The target was the cyclic di-GMP phosphodiesterase response regulator RpfG from Desulfovibrionaceae, possibly a single domain of it.

Target sequence: MAIGALAQREDNRVQSEVLRSLHLFAESLGNAIDAKDHCTCLHSEEVAIIAQAIGIQLELSSMETRLLHIAGHLHDIGKIGIPDSILKKDSALTDEEYQEIKLHPQLGAEIVTPVMGAVGNGEIVKVILHHHERFDGKGYPDGISGFDIPLGARIIAVADSLSAMLQNRPYRDAMEYGDAVEEIIRCAGTQFDPVIVAAFVEIKDGVHDLIQSIRGVGVAV

Starting minibinder, 89 residues: MSEEEREELKKEFEEAVEEFKEDVEERLSKVGPGSPRDLKLKLLIEAFADHLDNAKEIVDKYGLDAKDAEEVVDAGIEAFIEILEKLLR

The site was mostly helical. It combined nonpolar target residues, including I3, F25, L29, I80, I111 and P114, with a charged stretch formed by R9, R13, E17 and R20. The binder met it with helices 2 and 3.

All structures and binding effects here, however plausible, were computed rather than measured. Each variant was built on the incumbent, the best design up to that point, and mutations always refer to the binder.

## Variant 1

The A49S+V59L+E70D variant was predicted to bind more weakly than the incumbent. Binder S49 added a hydrogen bond to the backbone of target P114, while binder L59 made no lasting contact. The shorter D70 kept the salt bridge to target R20 but stopped packing against E17 and R20. Binder D74 also lost its hydrogen bond to target S21, and such losses may have outweighed the new bond.

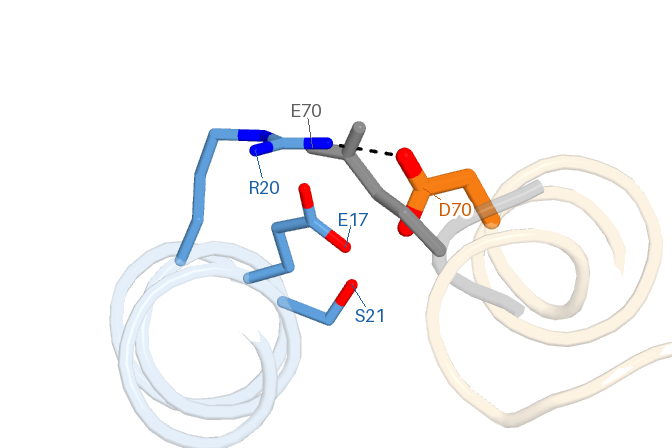
E70D beside target E17, R20 and S21, with the old side chain gray, the new one orange and target residues blue. Throughout, dashed lines are the polar contacts of just the one model drawn; the description keeps to bonds found in a majority of the models.

## Variant 2

With L41W+D53L+E70K+I77S, the binder ranked far below the incumbent in predicted binding. It could not be placed reliably, so its contacts were unknown. Binder L41 had nestled among target I77, I80 and I111, where tryptophan may have been too bulky. The other mutations replaced the binder's partners for target A2, R20 and S21.

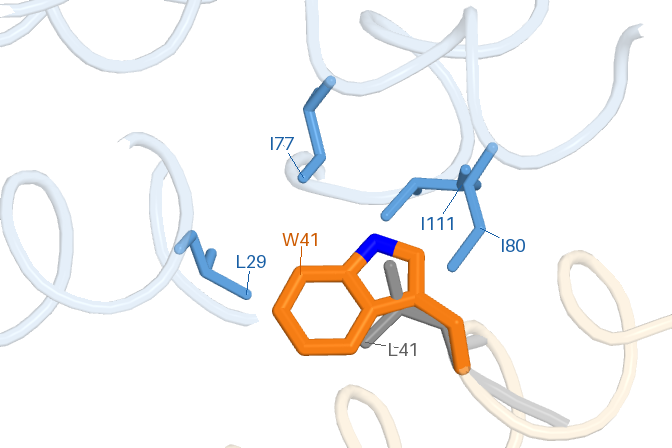
L41W overlaid on the incumbent's pose, with target L29, I77, I80 and I111.

## Variant 3

For L41I+I45S+I77A, the computed effect on binding was unfavorable. The binder shifted, and its I41 only grazed target E110 and I111, where leucine had engaged three isoleucines. Binder S45 traded packing on target F25 and I111 for a hydrogen bond to the I111 backbone, and binder A77 met target L29 instead of S21. Reduced nonpolar packing was a plausible cause.

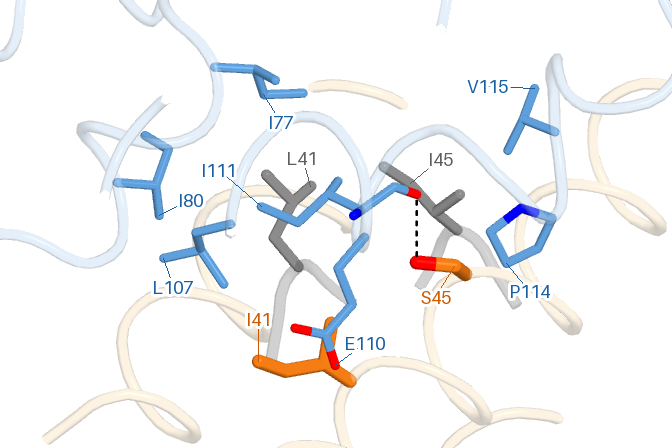
I45S and L41I with nearby target residues, including I77, I80, I111 and P114.

## Variant 4

E70I+I81R+L84G was expected to make the binder stick far less tightly. No dependable pose emerged. The mutations removed the acid that had paired with target R20, put a charge where isoleucine had met target S28, and deleted a side chain covering target L29 and A32. Glycine may also have destabilized helix 3.

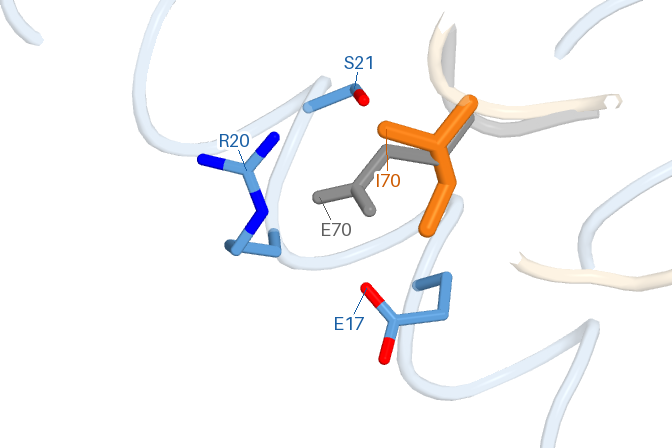
E70I overlaid on the incumbent's pose, with target E17, R20 and S21.

## Variant 5

The modelled outcome of A66I was a gain in binding, and this variant became the incumbent. Near the start of helix 3, alanine had touched target R13 and V14, whereas isoleucine reached V14, E17 and V18. The larger side chain probably buried more nonpolar surface on the two valines. Elsewhere, binder I45 picked up target V115, while binder L52 and L84 lost some packing.

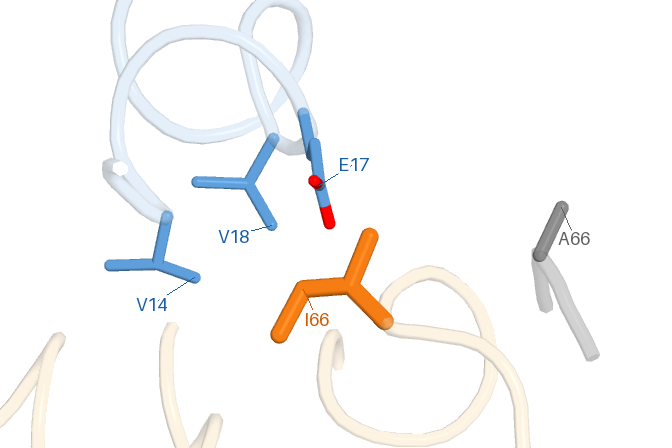
A66I with target V14, E17 and V18, the old binder overlaid on the new pose.

## Variant 6

Of the incumbent and the V73L variant, the better predicted binder was the incumbent, by a wide margin. Binder V73, on helix 3, had only brushed target S21, yet the slightly larger leucine left the complex without a reliable pose. It may have been hard to accommodate among these particular neighbors, but the contacts did not explain so large a drop.

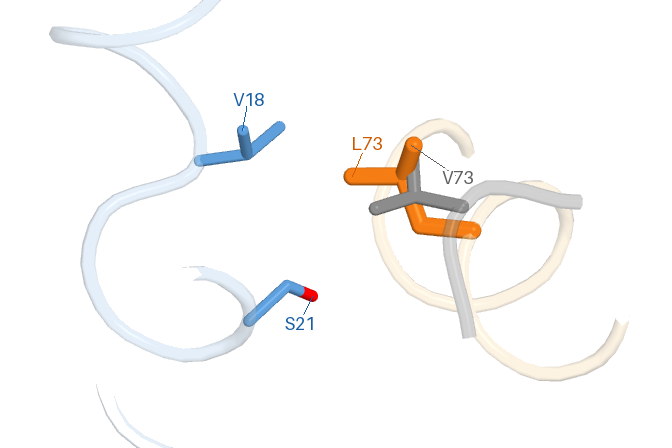
V73L overlaid on the incumbent's pose, with target V18 and S21.

## Variant 7

The R37K+K56L+G63D+E70K variant was predicted to bind much more weakly than the incumbent. Binder K37 still rested on target I80 but lacked arginine's salt bridge to target D84. Binder K70 turned an attraction to target R20 into a meeting of like charges. Binder L56 gained contact with target I3, and D63, in a binder loop, stayed unengaged. The charge changes may have hurt in this combination, though neither was isolated.

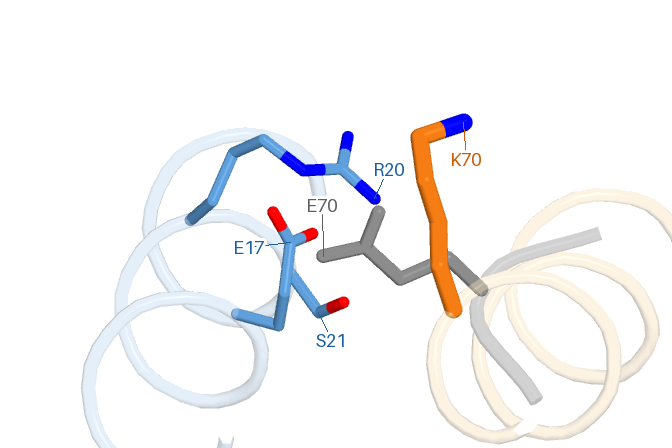
E70K with target E17, R20 and S21.

## Variant 8

With D38W+F48I+L52V, predicted binding fell far below the incumbent's. On helix 2, W38 kept contact with target G81 and added L107. Binder I48 still met target F25, though without an aromatic ring, and binder V52 lost leucine's light touch on target L22 and V115. Shrinking these two central side chains may have cost more than the tryptophan offered.

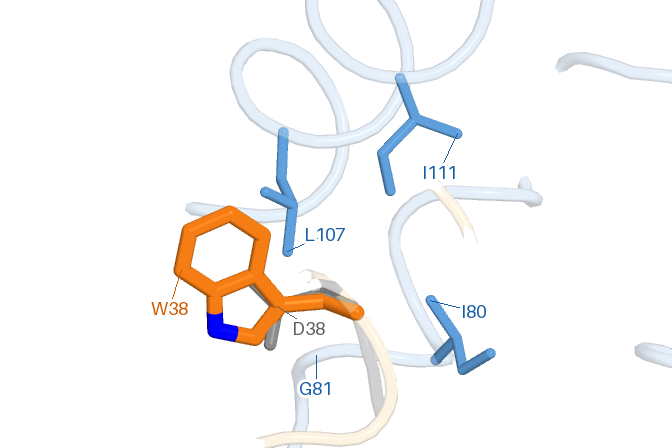
D38W with target I80, G81, L107 and I111.

## Variant 9

E70R was evaluated alone, and the prediction was strongly unfavorable. Binder E70 had formed a salt bridge with target R20, and the arginine variant had no trustworthy pose. Reversing the charge presumably replaced that attraction with repulsion, for which nothing in this background compensated.

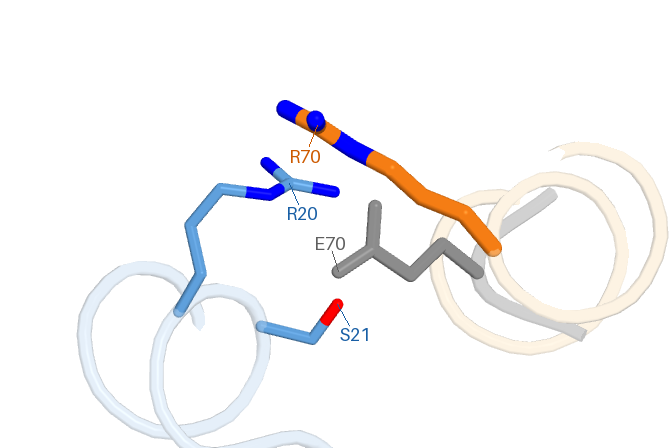
E70R overlaid on the incumbent's pose, with target R20 and S21.

## Variant 10

Put simply, K42V+D74M+F80L was predicted to loosen the binder's hold greatly. Its placement was uncertain, leaving only the old contacts as a guide. Binder D74 had made a salt bridge to target R20 and a hydrogen bond to S21, which methionine could not reproduce. Binder F80 had covered target F25 and L29, whereas binder K42 had been peripheral, so D74M and F80L were the likelier causes.

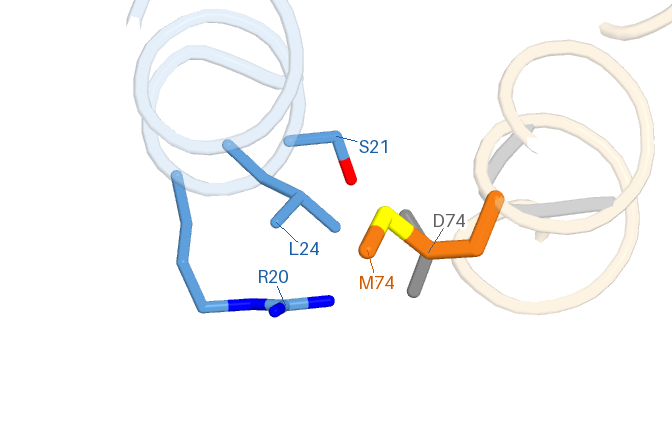
D74M overlaid on the incumbent's pose, with target R20, S21 and L24.

## Variant 11

The computed outcome of K56F+K67E+E70R was a gain in binding, and all three mutations joined A66I in the incumbent. Neither lysine had held a steady contact. Now binder F56 packed against target I3 and L6, and binder E67 paired with target R13. Binder R70 formed a salt bridge with target E17, though it remained near R20.

Since E70R alone had fared badly, one or both companions evidently made the difference. The ring may have anchored helix 2, and the new glutamate may have offset the added positive charge.

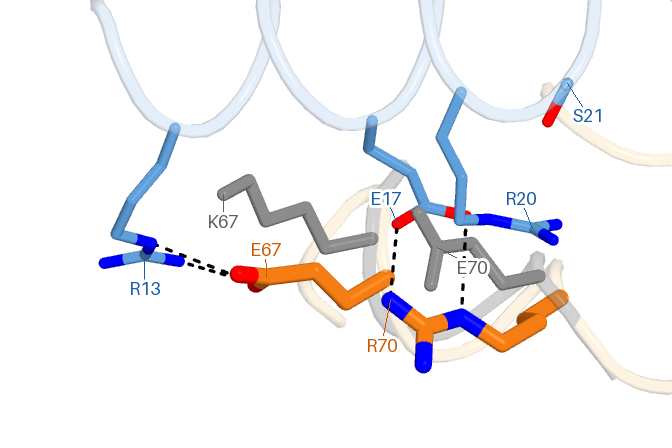
E70R and K67E with target R13, E17, R20 and S21.

## Variant 12

Between the incumbent and R37T+D38V+A49M+L88D, the prediction heavily favored the incumbent. The variant could not be positioned with confidence. Binder R37 and L88 had both leaned on target I80, and binder D38 on target G81. An aspartate facing that nonpolar spot could have been costly, as could a long methionine where binder A49 had fitted against target P114.

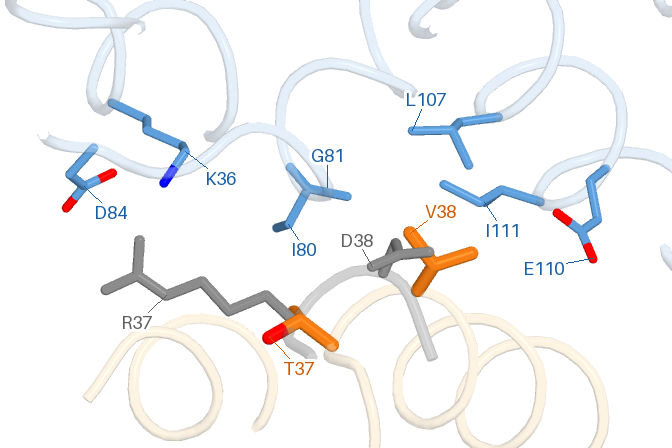
D38V and R37T with nearby target residues, including K36, I80, G81 and D84.

## Variant 13

The I45S+D53Q+I66A variant was expected to bind more weakly than the incumbent. Binder S45 hydrogen-bonded to the backbone of target I111 and kept P114, but gave up packing on F25, I111 and V115. Binder Q53 found no stable partner, and binder A66 lost target V14 while scarcely reaching E17. Trimming both isoleucines apparently removed more than this combination restored.

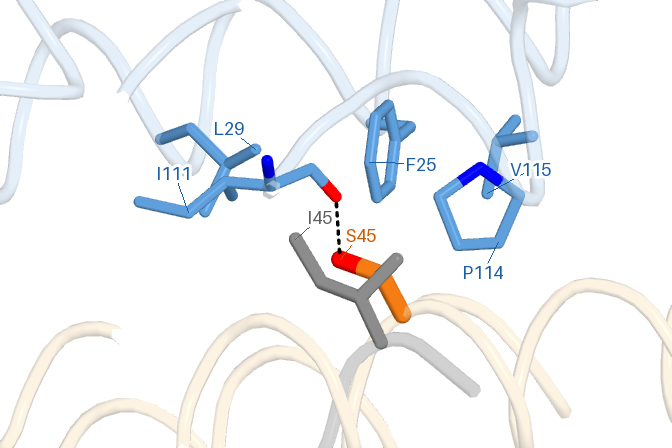
I45S with target F25, L29, I111, P114 and V115.

## Variant 14

With L41V+I45S+I77M, the binder ranked far below the incumbent in modelled binding. No convincing pose was found. Binder L41 and I45 had together covered the patch around target I111, and binder I77 had lain against target L24 and F25. As in variant 3, losing both L41 and I45 may have undermined helix 2's grip, although binder position 77 also changed each time.

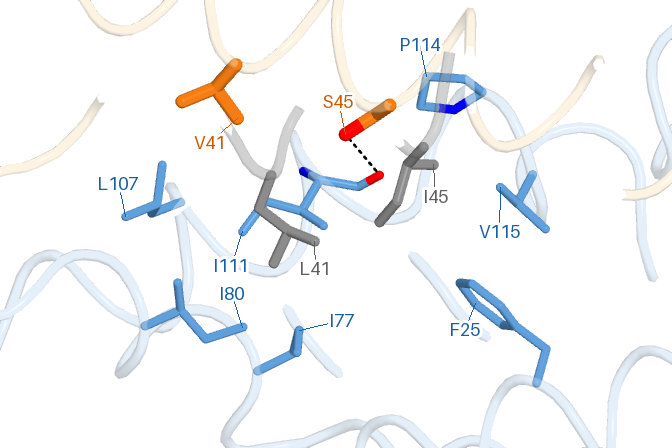
I45S and L41V with nearby target residues, including F25, I77, I80 and I111.

## Variant 15

For R37M+D38N+I45S, the predicted effect on binding was favorable, and all three were carried forward. Binder M37 stayed on target I80, shedding both the salt bridge to target D84 and the repulsion from target K36. Binder N38 extended from target G81 to L107 and I111, and binder S45 again bonded to the I111 backbone.

Neutral residues at 37 and 38 may have suited this largely nonpolar edge better. Serine had made the same bond in two weaker variants, so that bond alone did not explain the gain.

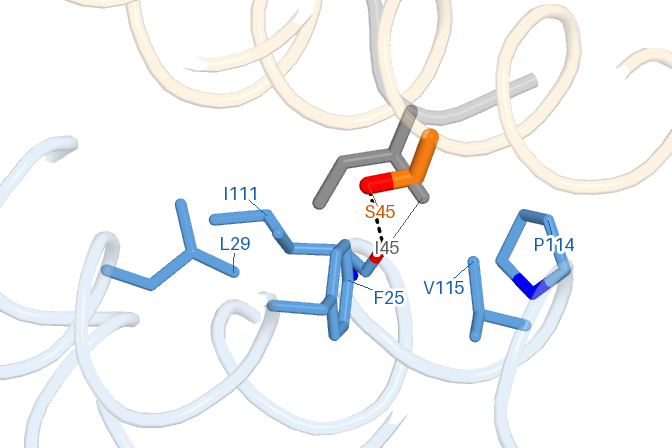
I45S among target F25, L29, I111, P114 and V115.

## Variant 16

F48V+D65I+R70V was predicted to make the binder stick much less tightly. Binder V48 touched target F25 and V115 but lacked the ring, and I65, in a binder loop, made no persistent contact. Binder V70 lay against target E17 without the salt bridge. Losing that bridge or, as in variant 8, the aromatic pairing could have accounted for the drop.

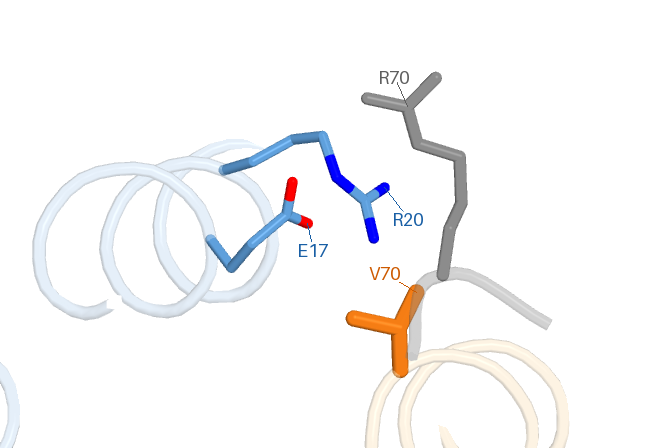
R70V with target E17 and R20.

## Variant 17

The modelled outcome of S45Q+V73L+I77V was a large loss of binding. The pose was unresolved. Glutamine may have been too long to repeat serine's bond to the target I111 backbone, and valine too short to reach target L24. V73L had also been damaging by itself in variant 6.

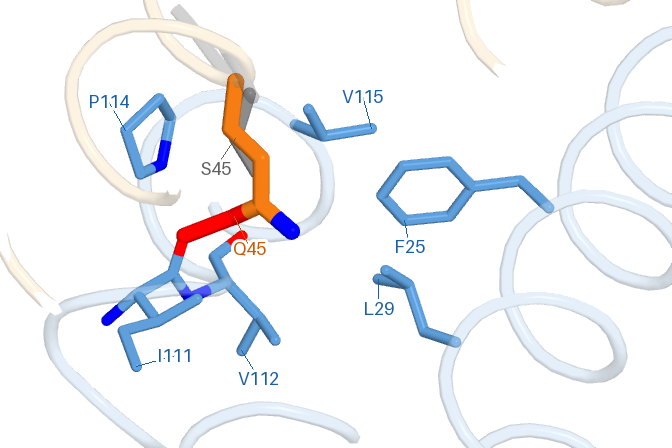
S45Q with target F25, L29, I111, V112, P114 and V115.

## Variant 18

Of the incumbent and D53Q+I66A+V73L+I77L, the better predicted binder was the variant, which took over. Binder Q53 hydrogen-bonded to the backbone of target M1, and binder A66 touched target R13 in place of E17. Binder L73 packed against target E17, V18 and S21, where valine had hardly reached, and binder L77 added target F25 to L24.

Both earlier V73L variants had carried I66, so alanine may have made room for leucine along the same target helix. I77L or D53Q could also have helped, since no variant separated these effects.

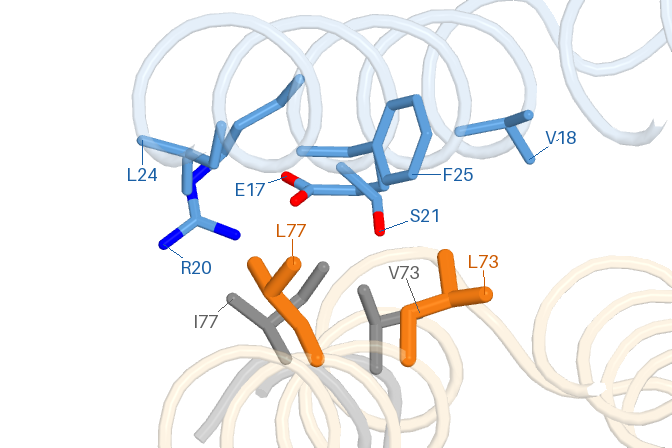
I77L and V73L with target E17, V18, R20, S21, L24 and F25.

## The best design and its lessons

Variant 18 was the best overall, with far better predicted binding than the start. It carried R37M+D38N+I45S+D53Q+K56F+K67E+E70R+V73L+I77L, position 66 having returned to alanine.

Final sequence: MSEEEREELKKEFEEAVEEFKEDVEERLSKVGPGSPMNLKLKLLSEAFADHLQNAFEIVDKYGLDAEDAREVLDAGLEAFIEILEKLLR

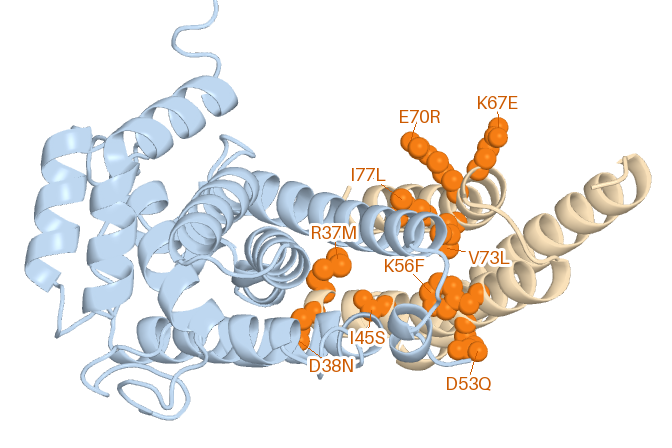
The whole final complex, with the target pale blue, the binder pale orange and side chains that differ from the start as orange spheres.

On binder helix 2, the predictions favored L41 against target I77, I80 and I111, with neutral M37 and N38 nearby and, in their company, S45 bonding to the target backbone. They also favored a small residue at binder position 49 against target P114, and aromatic rings at binder positions 48 and 56, facing target F25 and the I3 and L6 patch respectively.

On helix 3, they favored nonpolar L73, L77, F80, I81, L84 and L88, mostly along the target helix running from E17 to A32, and an acid at binder position 74 for target R20. Binder R70 suited target E17, but was favored only with F56 and E67 present.

The predictions argued against shrinking binder F48, replacing L41 and I45 together, putting charges at binder positions 81 or 88, reversing the charge at 70 alone, and combining I66 with L73. Most of these preferences came from grouped mutations, so they supported combinations more firmly than individual residues.